# Fitting a minibinder to the helices of a MarR family regulator

A phenylalanine sits among acidic side chains at one end of this binding site, offering an aromatic surface in otherwise polar surroundings. It belongs to a MarR family winged helix-turn-helix transcriptional regulator from Lactobacillaceae, approached here by a 74-residue minibinder.

Target sequence, possibly one domain of the protein: MYKGFSKRTKRLEQLINKKVSQVFEQNGVATISYSSFSVLEYLKVHQGSDVFQKDIEHALSVNRATASKMIKLLTQKGYIRQQPYAQDARYKLLFLTDEGQQLYEEDIRAALELDRFFNDVLSEEDFLAFDQIYEKLSEKLSE

Starting binder: SSEALELFRLAARTPHWGVAAARLADRSSMEEIERGFRAWVAELRAKGPPSPREEEALRVMGHYVEVIRKLRAE

Modelled complex:
């Protein structure tokens, strides 16, 4: 159905992505996608821990192919680096480079402004209702 | 309890940590944010070992406290 739940949620994602692009453009930053920004943030937040591609897959709810593409792009741009894990060389440790950290620090203001926008549009009650829907669907869709 | 402490408590229950950070940045002094964060950490630790969700909330919200501090110092 063209007005079904799946189509409406896809449209909402498109509208959110448009807003993300506008906010980052207005702040003069965005040389990478918001998805790639989320990888940099995860690495920043977890600097004291070993981080593998599987951690990115889980944290960002993306499949292996998507995570692999983001990691490859960010590595090619010099924002992250990969190192064989000493205990098992089949796994690669992921690290934020100095350039990646600088980009993250330039972009975080725009990311905070984006969350401010949603906070201004949505009430606390709206966020709680959304969380309940999100958790219910996430649980059922992951069975 | 302060508004800052309540925002940190909300972070333990929901995944909207960036929204909570934006509210902290807009509504609280740096002293209130730091005091609220310390009180929240103490609350979580007093209940026993934090759950995996609570540990991630602590990590993310601690990071955002540092972000806010840095932005205000500029």
């Amino acid at each position: 159905m063209y007005k079904g739940f799946s189509k409406r949620t896809k449209r909402l994602e498109q509208l959110i992505n448009k807003k993300v692009s506008q906010v980052f453009e207005q702040n003069g930053v965005a040389t990478i996608s918001y998805s790639s920004f989320s990888v940099l943030e995860y690495l920043k937040v977890h600097q004291g821990s070993d981080v593998f591609q599987k951690d990115i897959e889980h944290a960002l709810s993306v499949n292996r192919a998507t995570a692999s593409k983001m990691i490859k792009l960010l590595t090619q741009k010099g924002y992250i680096r990969q190192q064989p894990y000493a205990q098992d060389a089949r796994y690669k440790l992921l690290f934020l480079t100095d350039e990646g950290q600088q980009l993250y620090e330039e972009d975080i203001r725009a990311a905070l402004e984006l969350d401010r926008f949603f906070n201004d549009v949505l009430s606390e009650e709206d966020f709680l209702a959304f969380d309940q829907i999100y958790e219910k669907l996430s649980e059922k869709l992951s069975e | 309890s302060s508004e800052a402490l309540e925002l940190f408590r909300l972070a333990a229950r929901t995944p909207h940590w960036g929204v909570a950070a934006a509210r902290l940045a807009d509504r609280s002094s740096m002293e209130e944010i730091e005091r609220g964060f310390r009180a929240w950490v103490a609350e979580l630790r007093a209940k026993g070992p934090p759950s995996p969700r609570e540990e991630e909330a602590l990590r993310v919200m601690g990071h955002y406290v540092e972000v806010i501090r840095k932005l205000r110092a500029e």

All structures and effects described here come from computation, with no experiment behind them.

The binder starts with H16 and V19 against that phenylalanine, the target's F127. Its helix 2 runs past the target's D115, R116 and N119, while helix 4 meets E41, K44 to H46, Y104 and I108. Each candidate is made from the working design, the best so far, and compared with it. Swaps are always in the binder.

## R59Y

With R59Y, predicted binding is far weaker. The arginine, in helix 4, lies against the target's V45 and H46, whereas the tyrosine candidate has no reliable pose. A rigid, uncharged ring may be a poor substitute for a flexible, charged chain here. The arginine stays.

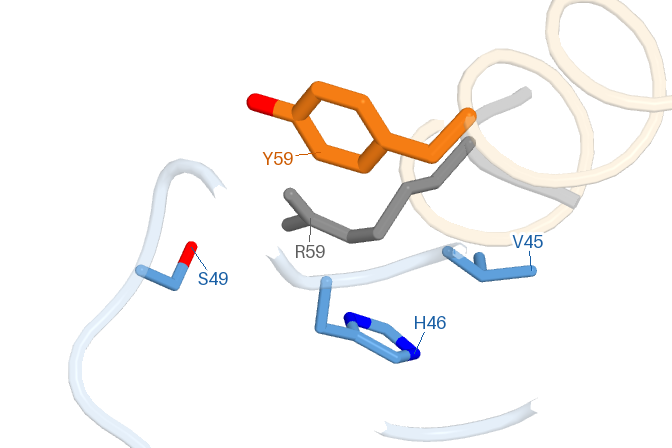
R59Y near the target's V45, H46 and S49, with the old side chain gray, the new one orange and target residues blue. Dashes in these pictures mark polar contacts in a single prediction; the text follows the consensus of the predictions, so the two can differ.

## A22G and D26S

Pairing A22G with D26S in helix 2 weakens predicted binding. A22 rests on the target's D115 and R116, and D26 forms a salt bridge with R116. Their smaller replacements only graze this region. Lost packing, lost charge and glycine's tendency to loosen helices could each contribute, and neither swap is kept.

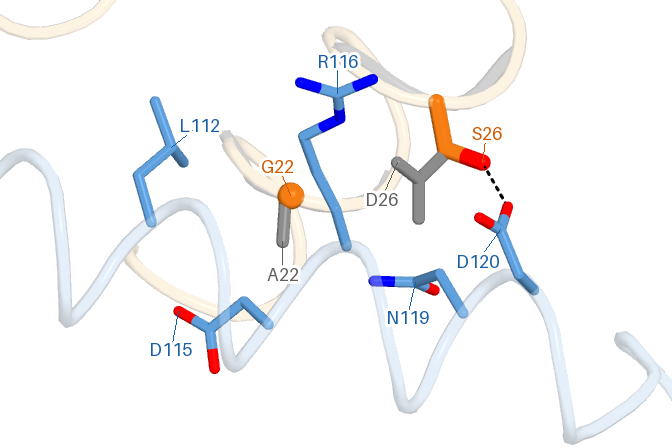
A22G and D26S by the target's L112, D115, R116, N119 and D120, with the old binder laid onto the new pose.

## P15G

P15G leaves predicted binding about the same. This loop proline just brushes the target's D131, and glycine makes no lasting contact. Elsewhere, the backbone of binder V19 gains a hydrogen bond to target N119, while binder Y64 stops packing on target E41. The working design is unchanged.

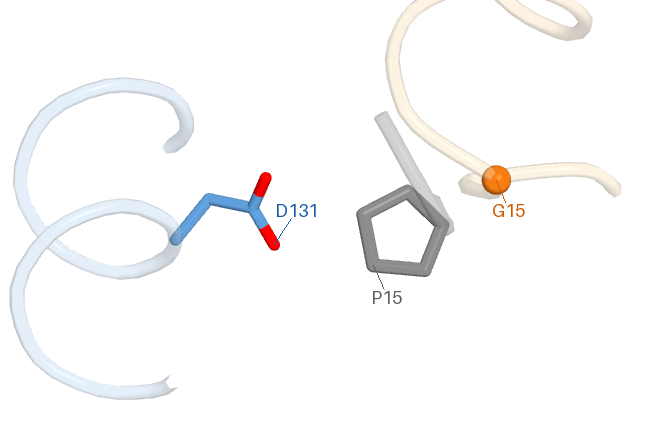
P15G beside the target's D131.

## V67M

Predicted binding is weaker with V67M. Both side chains pack from helix 4 onto the target's I108. Binder V19 gains its backbone hydrogen bond to N119, but H16 and Y64 lose their packing on the target's D131 and E41. The longer methionine may disturb how the binder sits, although the local contact does not explain the decline. Valine remains.

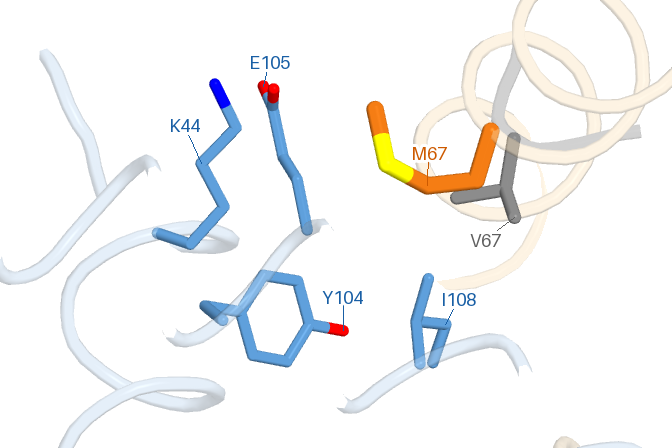
V67M with the target's K44, Y104, E105 and I108.

## R27Y and E56L

R27Y and E56L together make predicted binding much weaker, leaving no dependable pose. R27, in helix 2, has no steady contact in the working design, while E56, in helix 4, hydrogen-bonds to the target's H46. Leucine cannot make that bond, which is a plausible cost, but the tyrosine may share the blame. Both are dropped.

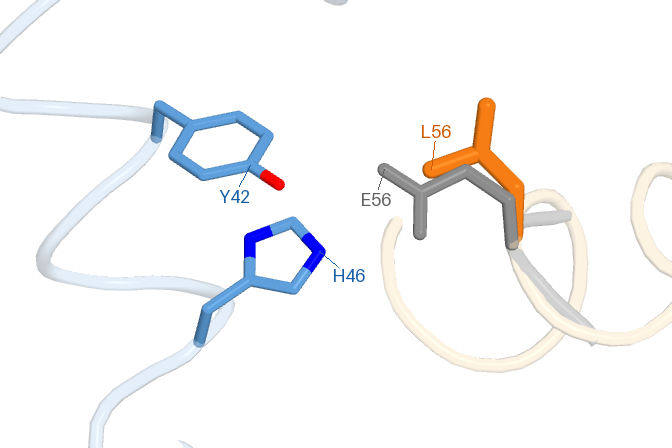
E56L near the target's Y42 and H46, with the variant laid onto the earlier design's pose.

## A21V and R59Y

Combining A21V with R59Y gives far weaker predicted binding. A21, in helix 2, lightly touches the target's L112, and R59 lies on V45 and H46, but the candidate cannot be placed with confidence. R59Y alone has the same effect, so little can be learned about valine beyond its failure to compensate. The pair is set aside.

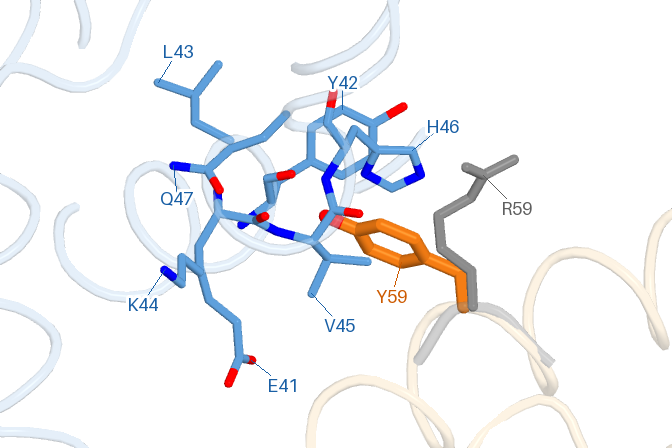
R59Y by the target's E41, Y42, L43, K44, V45, H46 and Q47, with the variant laid onto the earlier design's pose.

## R38E

R38E has little effect on predicted binding. Neither side chain makes steady contact from helix 3, which probably explains why a charge reversal is tolerated. The backbone hydrogen bond from binder V19 to target N119 appears again, and the swap is not adopted.

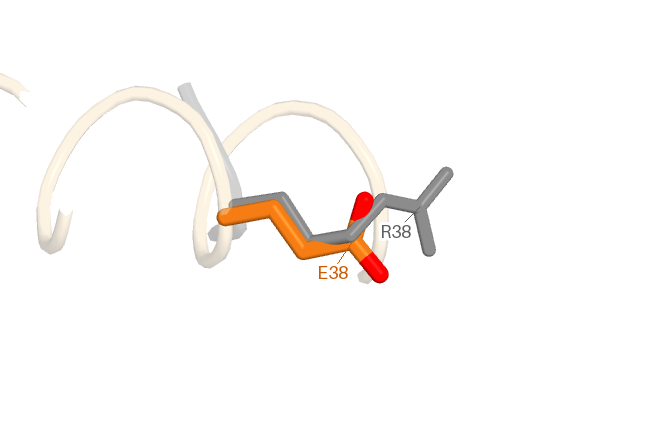
R38E, with no target residue close enough to be drawn.

## R13K

After R13K, predicted binding is essentially unchanged. The helix 1 arginine has no lasting partner, and lysine only skims the target's D131, while binder H16 loses its packing on that aspartate. The swap preserves the positive charge but forms no salt bridge, and R13 stays.

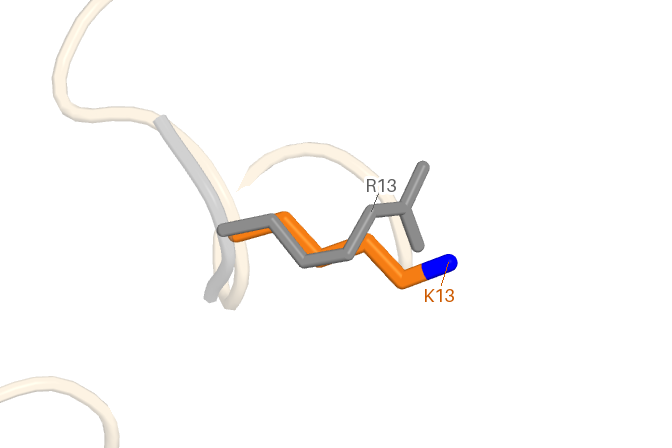
R13K, with no target residue near enough to appear.

## E6R and V19T

E6R with V19T makes predicted binding stronger. In helix 1, a glutamate without a steady partner becomes an arginine that forms a salt bridge with the target's E124. In helix 2, threonine keeps valine's packing on F127, gives up that on D115 and N119, and hydrogen-bonds to N119 through its backbone, as valine does in some candidates. Binder E3 now lies near the like-charged E124, and Y64 loses its packing on target E41.

The new charge pair is an attractive explanation, and threonine offers valine's shape with a polarity that may suit these surroundings. Neither swap is tested alone, so the credit stays with the pair. Both enter the working design.

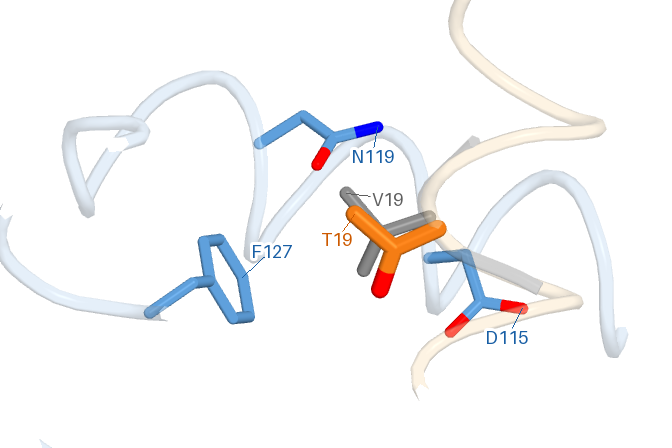
V19T among the target's D115, N119 and F127.

## R59K

Predicted binding holds about level with R59K. Where arginine packs on the target's V45 and H46, lysine only brushes them and S49. Close packing thus seems dispensable when the side chain remains long, flexible and positive. With no clear gain, the working design keeps R59.

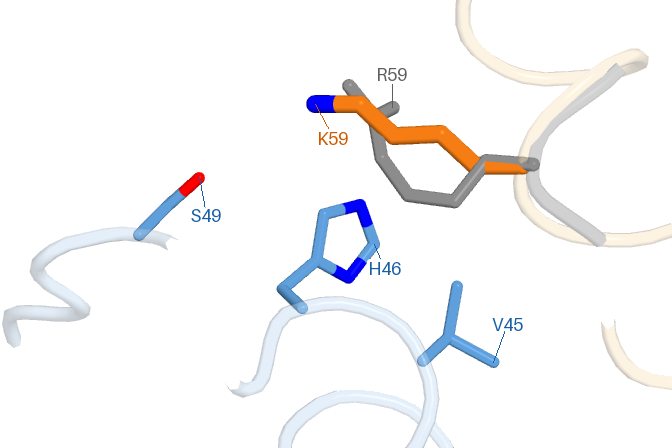
R59K beside the target's V45, H46 and S49.

## R53M and E74D

R53M and E74D together barely alter predicted binding. R53, in helix 4, loses a salt bridge with the target's E135, and the terminal E74 loses one with R109. Neither replacement finds a steady partner. These peripheral pairs may be worth little because water competes for their charges. Neither swap is carried forward.

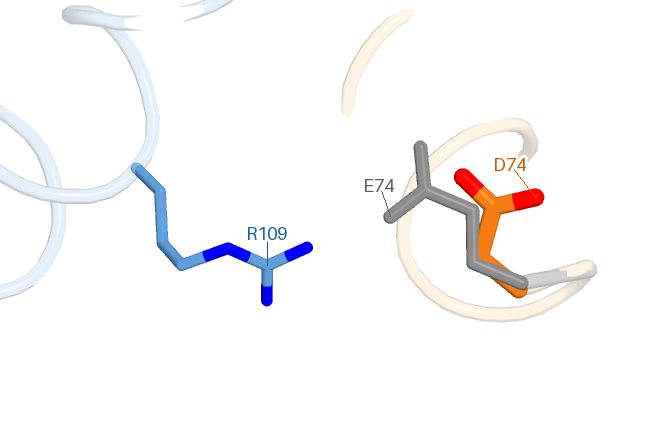
E74D near the target's R109.

## R59I

With R59I, predicted binding becomes weaker. Isoleucine scarcely reaches the target's V45 and H46, binder E56 loses its hydrogen bond to H46, and binder L71 comes off target R109. Lysine's contact is also light, so reduced packing alone is an unlikely cause. Taken with tyrosine, the result suggests a preference for a flexible, positive side chain, and arginine is retained.

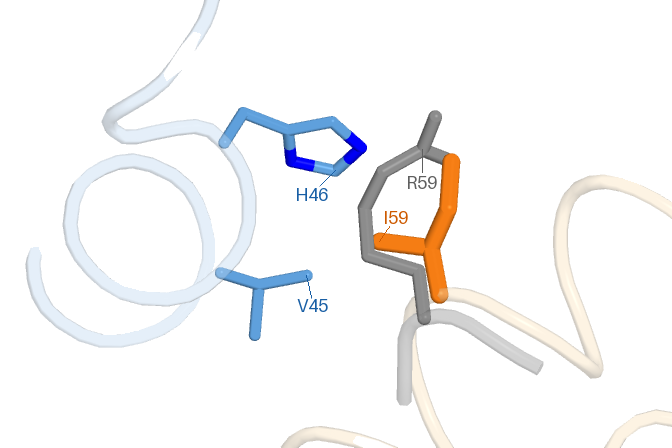
R59I next to the target's V45 and H46.

## L10K and H63V

The combination of L10K and H63V weakens predicted binding. In helix 1, L10 grazes the target's E124 and L128, and lysine merely grazes E124. In helix 4, H63 packs on K44, V45 and Y104 and hydrogen-bonds to Y104, whereas valine keeps only the packing on K44 and Y104.

Binder Y64 gains contact with target I108, but R23, E56 and Y64 lose their hydrogen bonds to the target's N119, H46 and E41, respectively. Removing histidine's polar ring may unsettle the interface, though its effect cannot be separated from the lysine's. Both swaps are discarded.

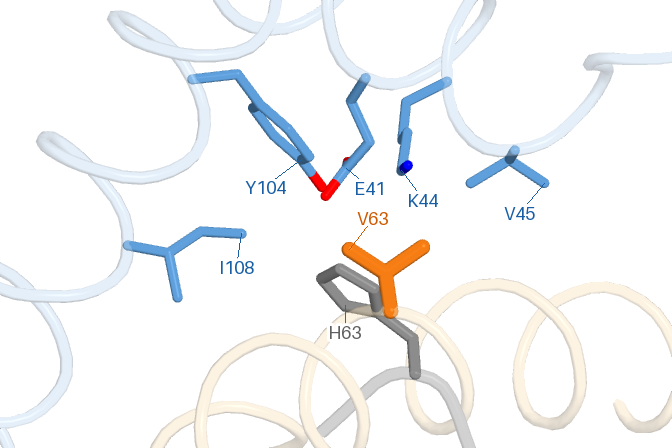
H63V among the target's E41, K44, V45, Y104 and I108.

## D26E

D26E yields much the same predicted binding. Aspartate packs on the target's R116 and forms a salt bridge with it, while the longer glutamate loses both contacts and approaches the like-charged D120. The contacts do not explain this tolerance, but the bridge itself appears not to be essential. D26 stays.

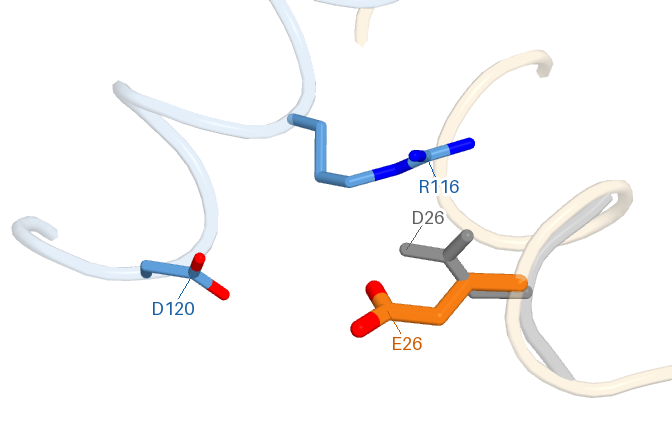
D26E with the target's R116 and D120.

## R6N and D26G

Predicted binding is far weaker when R6N accompanies D26G, and no trustworthy pose emerges. The swaps remove the charges that pair with the target's E124 and R116, and put a glycine in helix 2. Since D26E loses the R116 bridge at little cost, that bridge alone is unlikely to account for the drop. The missing arginine, a looser helix or both may matter. Neither swap is kept.

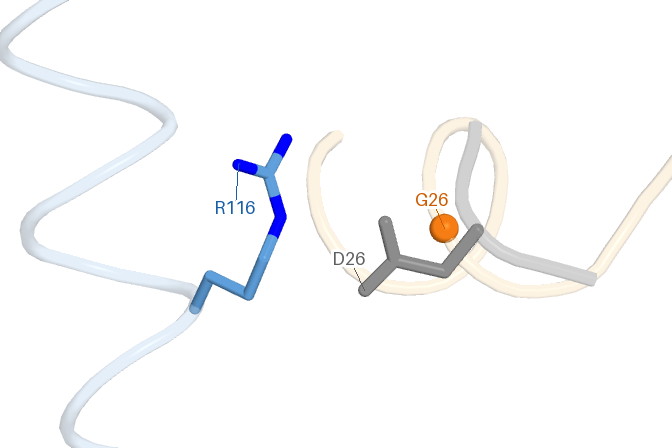
D26G near the target's R116.

## P15G again

P15G, now made with E6R and V19T in place, gives stronger predicted binding. As before, proline's faint touch on the target's D131 disappears and glycine makes no steady contact. Farther away, binder Y64 gains packing on target L112, while D26 comes near the like-charged D120.

A freer loop may let the helices settle differently, although the contacts do not establish this. The same swap is neutral in the starting binder, so its value appears to depend on the surrounding sequence. G15 joins the working design.

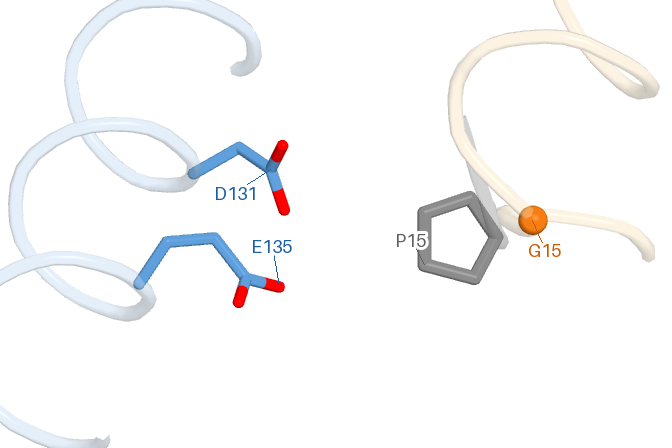
P15G near the target's D131 and E135.

## R13K and A25Q

R13K plus A25Q leaves predicted binding roughly where it is. Neither position, in helices 1 and 2 respectively, has steady target contact before or after. Binder R23 loses its hydrogen bond to target N119 and its salt bridge with E124, at no evident cost. The working design stands.

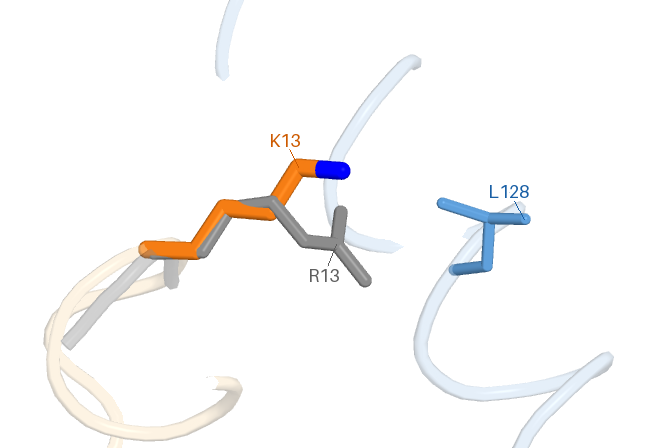
R13K with the target's L128.

## What this target wants from a binder

The best design carries E6R, P15G and V19T. Its modelled interface is confident, and its predicted binding is much stronger than that of the starting binder.

Final binder: SSEALRLFRLAARTGHWGTAAARLADRSSMEEIERGFRAWVAELRAKGPPSPREEEALRVMGHYVEVIRKLRAE

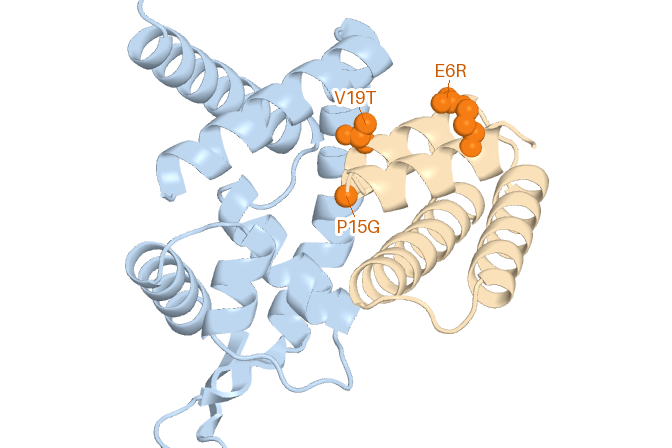
The final complex, with the target pale blue, the binder pale orange and the side chains that differ from the start as orange spheres.

At the F127 end, the predictions favor arginine at binder position 6 together with threonine at 19 and, with those in place, glycine at 15. In the final model, R6, R23 and R27 all form salt bridges with the target's E124, T19 rests on F127, and H16 hydrogen-bonds to D131. Along helix 2, the predictions support keeping alanine at 22 against target D115 and either acidic residue at 26.

On helix 4, they favor a long, positive side chain at 59 beside the target's V45 and H46, and compact valine at 67 against I108. E56 and H63, which hydrogen-bond to target H46 and Y104, also look worth preserving, though each is changed only as part of a pair. Y64, never swapped, adds a hydrogen bond to E41 and packing on L112.

The predictions argue against tyrosine or isoleucine at 59, methionine at 67, and the paired swaps that put glycine into helix 2 or replace E56 or H63 with a hydrophobic residue. Positions 13, 25, 38, 53 and 74 tolerate the changes tried. A salt bridge in a model need not matter, and a swap that is neutral in one sequence may be worth revisiting in another.